# Designing a minibinder against mycothiol acetyltransferase

The target is mycothiol acetyltransferase from Planococcaceae, and the binder is a 68-residue miniprotein.

Target sequence: MNFQIRQARPGDSEAVAPLIVNAIGEIADHMTAENEPEKILQKLRAMVEGEHTRHSHRFTYVAEVDEAIAGILVLYHGKEAEALDRYLIEQLKQEGHARTIEPEAHLDEWYIDTVSVDPAFQGQRIGSRLFEYAETIVAENGGGKLALNVDLQKEGAIRLYHRLGFAITEPWTIIGEPFHHMVKTI

Starting binder: SDEEREAILADAREFARRYRNGKIFFDDDDDGDDEERRARRIAGRLRILLYLGNLDRAAELYAAYLAQ

The site includes the target's helical stretch around Asn22, a strand carrying Val115 and Val117, and the loop and helix from Gln122 to Phe131. The binder meets it mainly with a long loop and its second helix.

Every structure and binding outcome here comes from prediction, and nothing has been measured. Each step mutates the parent, the best design so far.

## 1. D27S

What happens when the binder's loop residue Asp27 becomes serine?

Result: The mutant ranks worse and is dropped. Asp27 rests against the target's Gln122. Serine removes its charge and leaves the binder's placement uncertain, so no contacts explain the loss.

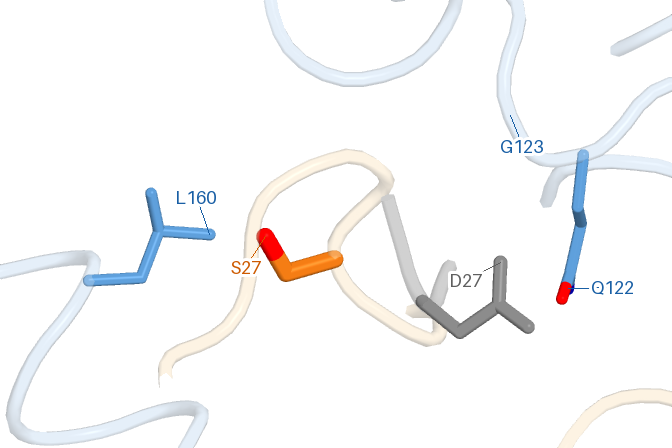
D27S near target Gln122 and Gly123, with the old side chain gray, the new one orange and target residues blue. Throughout, dashed lines are the polar contacts of just the one model drawn; the description keeps to bonds found in a majority of the models.

## 2. D28E

How does lengthening the neighboring acid affect the design?

Result: The mutation is predicted to be neutral, and the parent stays. Binder Asp28 touches target Gly123 and hydrogen-bonds to the Arg125 backbone, whereas glutamate lies against Arg125. Keeping the carboxylate may be enough.

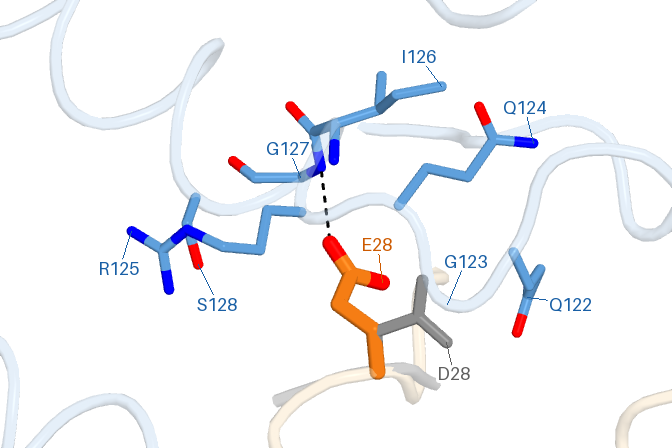
D28E beside target residues Gln122 through Ser128.

## 3. L52A

What if Leu52, in the binder's second helix, shrinks to alanine?

Result: Predicted affinity increases greatly, making this the new parent. Leucine only grazes target Pro18 and Leu41, and alanine makes similarly little contact. Nearby, binder Ile48 gains packing on target Pro18, and Tyr51 a hydrogen bond to target Asp29. Removing leucine may let the helix settle differently.

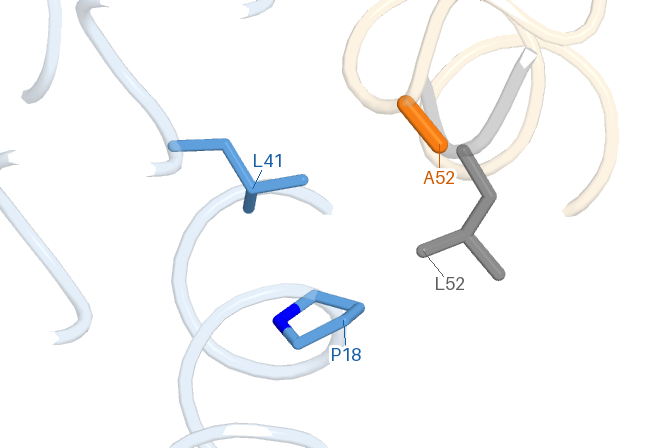
L52A with target Pro18 and Leu41.

## 4. D30V/G32L

What do two hydrophobic residues do late in the binder's loop?

Result: The pair ranks better and is carried forward. Val30 keeps the aspartate's packing on target Gly156 but gives up its hydrogen bond to the Ala157 backbone. Gly32 hardly reaches the target, and Leu32 finds no consistent partner. These contacts do not explain the gain, and neither mutation can be credited alone.

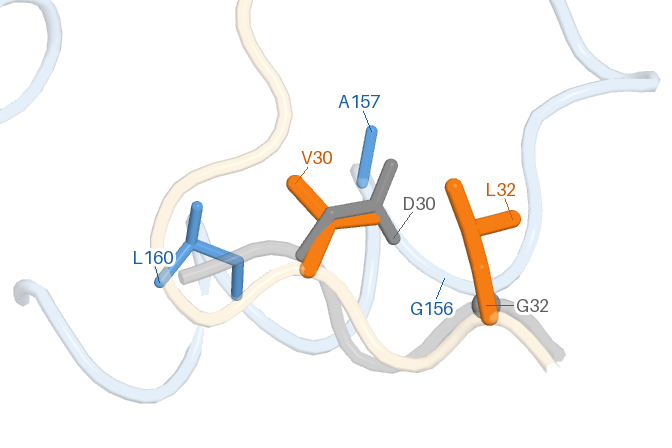
D30V/G32L with target Gly156, Ala157 and Leu160.

## 5. N21Q/F26Y

Suppose the binder's loop gains a longer amide and an aromatic hydroxyl: what follows?

Result: Predicted affinity decreases, so the parent stands. Asn21 hydrogen-bonds to the backbone of target Asn22 and, through its own backbone, to Lys154; glutamine loses both bonds. Tyr26 keeps the phenylalanine's contacts, including target Val117 and Phe131. Suspicion falls on Gln21, though this pair cannot prove it.

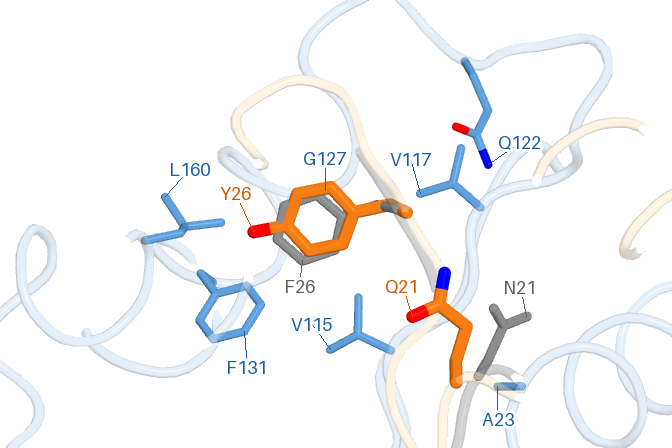
N21Q/F26Y with target Ala23, Val115, Val117 and Phe131.

## 6. D28T

How does threonine fare at binder position 28?

Result: It ranks far worse and is discarded. In this parent, Asp28 hydrogen-bonds to the backbone of target Gly123 and Arg125 through Ser128, while threonine merely brushes Leu160. Backbone NH groups at the start of a helix suit a carboxylate, which may be why glutamate is tolerated and threonine is not.

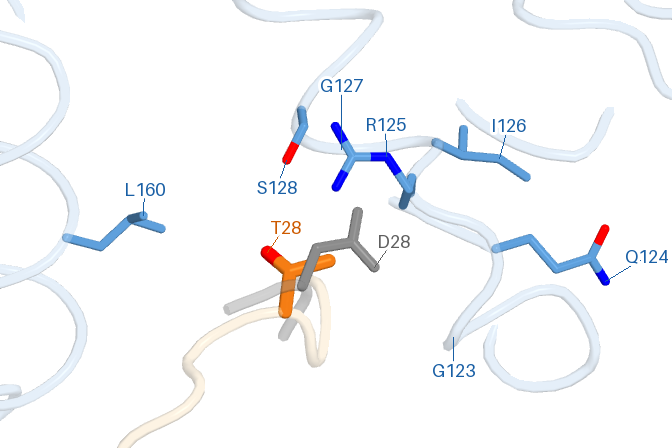
D28T beside target residues Gly123 through Ser128 and Leu160.

## 7. R20E/G44H

What comes of reversing a charge in the binder's loop while adding histidine to its second helix?

Result: The combination is predicted to be strongly deleterious and is not kept. Arg20 forms salt bridges with target Asp151 and Glu177, and Gly44 lightly touches Asn22 and Pro119. The mutant has no reliable placement. Repulsion at 20 or crowding at 44 could be responsible.

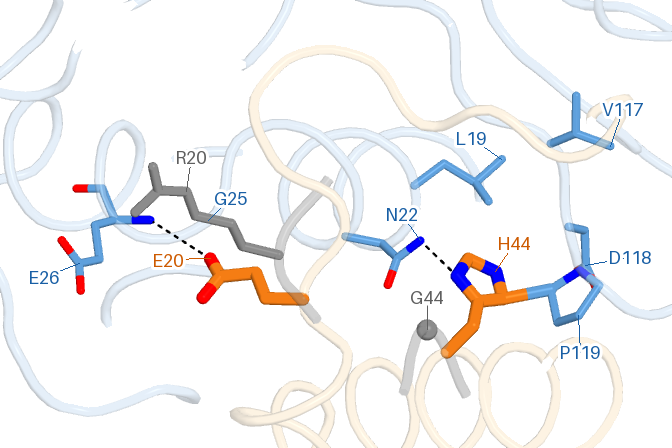
R20E/G44H with target Asn22, Glu26 and Pro119.

## 8. F25A

What happens without the ring of the binder's Phe25?

Result: The design ranks far better and becomes the parent. Phenylalanine lies against target Pro119 and Gln122; alanine instead nestles against Asn22 and Ala23. Both pair backbone to backbone with target Val115 and Val117. A methyl group probably lets the loop sit more comfortably along this strand.

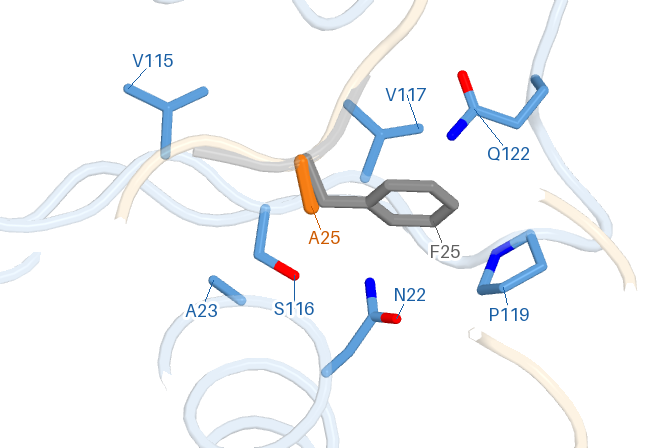
F25A with target Asn22, Ala23, Val115, Val117 and Pro119.

## 9. R41Q/I48S

How do two neutral polar residues affect the binder's second helix?

Result: Predicted affinity decreases sharply, and the parent remains. Arg41 contacts target Gln122, while Ile48 covers Pro18, Asn22 and Pro119. The mutant cannot be placed with confidence. Losing isoleucine's nonpolar surface is a plausible cause, but the two effects are not separated.

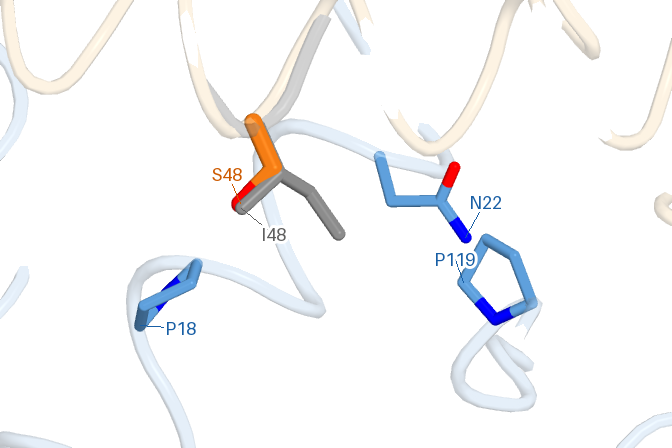
I48S, laid onto the parent's pose, with target Pro18, Asn22 and Pro119.

## 10. R47H

What if histidine replaces Arg47 on the same binder helix?

Result: This is predicted to be deleterious and is set aside. Arginine lies along target Val21 and Asn22 and hydrogen-bonds to the Asn22 backbone. Histidine only skims Val21 and Gly25, apparently lacking the reach.

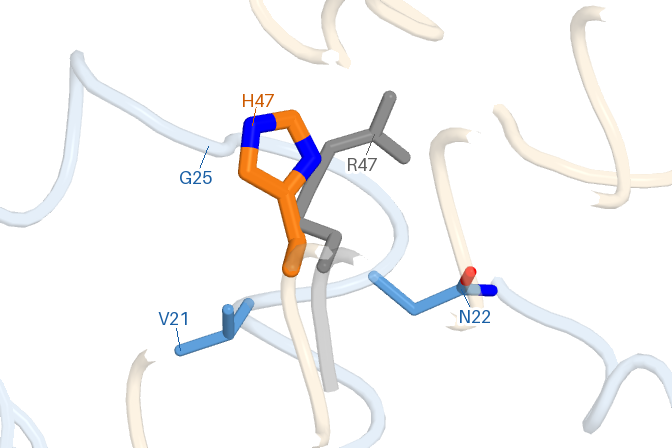
R47H with target Val21, Asn22 and Gly25.

## 11. A52Q

How does binder position 52 respond to glutamine?

Result: The ranking is essentially unchanged, so alanine stays. Glutamine packs against target Leu41, which alanine hardly touches. Size alone therefore seems not to explain leucine's poorer showing; its branched shape may matter.

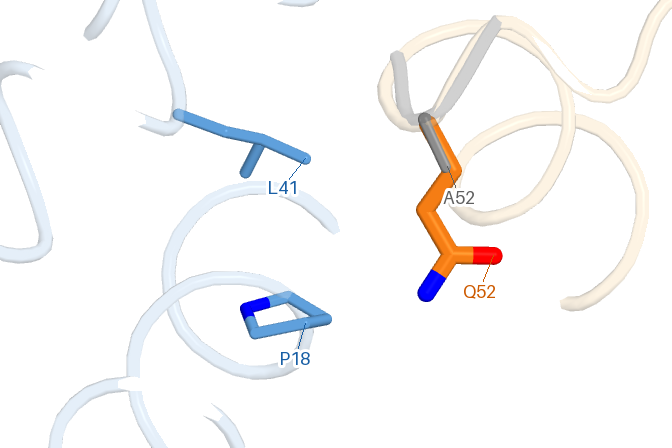
A52Q with target Pro18 and Leu41.

## 12. R20I

What does isoleucine do in place of the binder's Arg20?

Result: Predicted affinity decreases steeply, and arginine is retained. The salt bridges to target Asp151 and Glu177 vanish, leaving only faint contact with Asp151 and Lys154. Together with step 7, this suggests that the acidic patch wants a long, positive side chain.

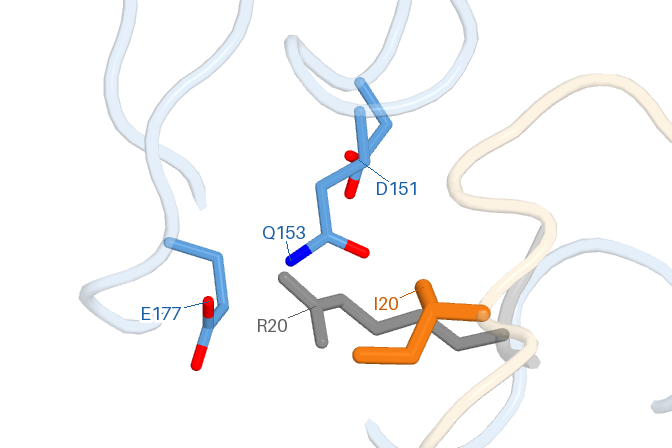
R20I with target Asp151, Gln153 and Glu177.

## 13. F26Y

What does tyrosine at binder position 26 do by itself?

Result: It is predicted to be neutral, leaving the parent in place. Like phenylalanine, it packs on target Val117, Gly127, Phe131 and Leu160, although contact with Val115 lapses. This points further toward Gln21 in step 5, albeit with a different parent.

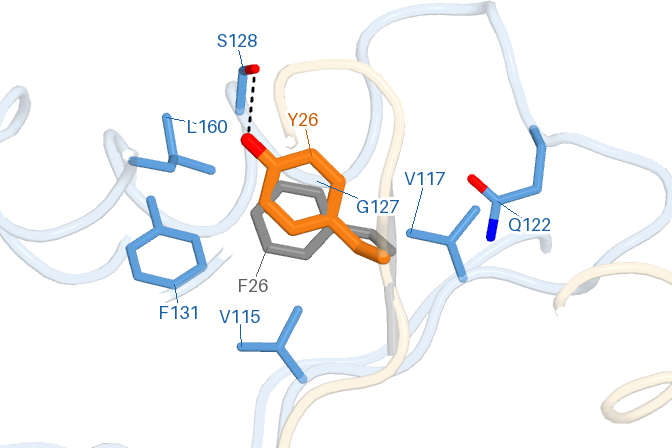
F26Y with target Val115, Val117, Gly127, Phe131 and Leu160.

## 14. I24V/A25F

What if the binder's Ile24 is shortened while phenylalanine returns at 25?

Result: The pair ranks far worse and is dropped. Val24 keeps target Phe131 and Tyr161 and gains Val115, but loses Leu148. Phe25 loses alanine's backbone pairing with target Val117, and binder Arg20 loses its salt bridges. Step 8 makes the ring a likely contributor; valine's share is unknown.

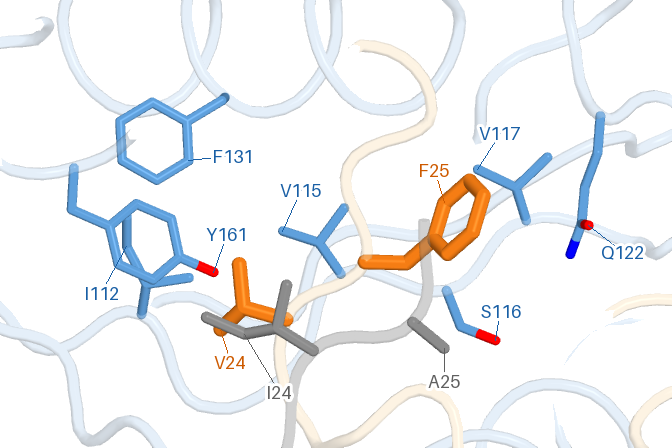
I24V/A25F with target Val115, Val117, Phe131 and Tyr161.

## 15. A25W/A52Y

How does the binder fare with aromatics replacing these two alanines?

Result: The mutations are predicted to be strongly deleterious, so the parent stays. Ala25 sits against target Asn22 and Ala23, and Ala52 barely reaches Glu38 and Leu41. No dependable complex emerges for the mutant. Crowding by tryptophan would fit earlier steps, but tyrosine may contribute.

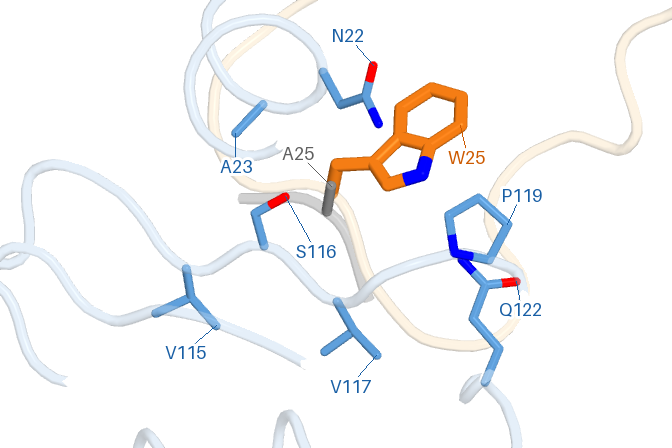
A25W with target Asn22, Ala23, Val115 and Val117.

## 16. A25N

What about asparagine at binder position 25?

Result: It ranks far worse and is not adopted. Asparagine keeps alanine's strand pairing and adds hydrogen bonds to target Asn22. Meanwhile, binder Asn21 loses its own bond to the Asn22 backbone. Even this modest side chain seems to disturb the loop's fit.

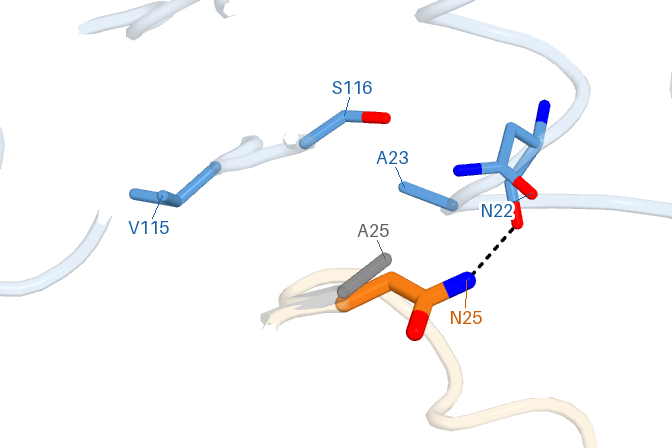
A25N with target Asn22, Ala23, Val115 and Ser116.

## What this target wants

The best design comes from step 8. It carries F25A/D30V/G32L/L52A and ranks far better than the start, with a confidently predicted interface.

Final binder: SDEEREAILADAREFARRYRNGKIAFDDDVDLDDEERRARRIAGRLRILLYAGNLDRAAELYAAYLAQ

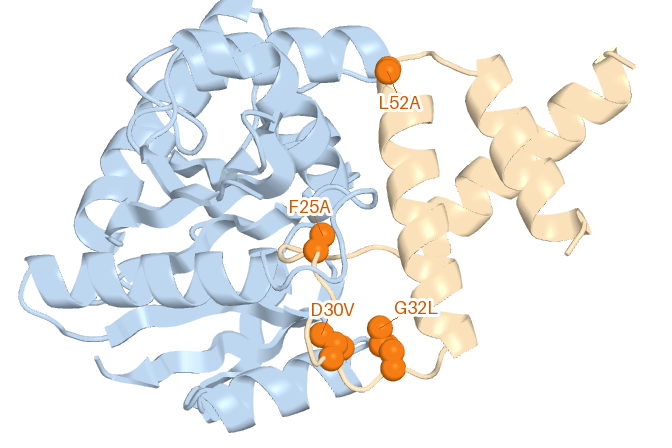
The final complex, with the target pale blue, the binder pale orange and mutated side chains as orange spheres.

The predictions favor a binder loop whose backbone pairs with target Val115 and Val117. Alanine suits binder position 25, flanked by hydrophobic Ile24 and an aromatic at 26, both against target Phe131. Binder Arg20 meets target Asp151 and Glu177, and an acid at 28 caps the helix beginning at target Ile126. Asp27 and probably Asn21 are worth keeping, as is the Val30/Leu32 pair. Binder Lys23, never mutated, forms salt bridges with target Glu104 and Asp113.

On the binder's second helix, the predictions favor long Arg47, probably nonpolar Ile48, and alanine or glutamine at 52. They disfavor leucine at 52, the larger side chains tried at 25, and loss of the charges at 20, 27 or 28.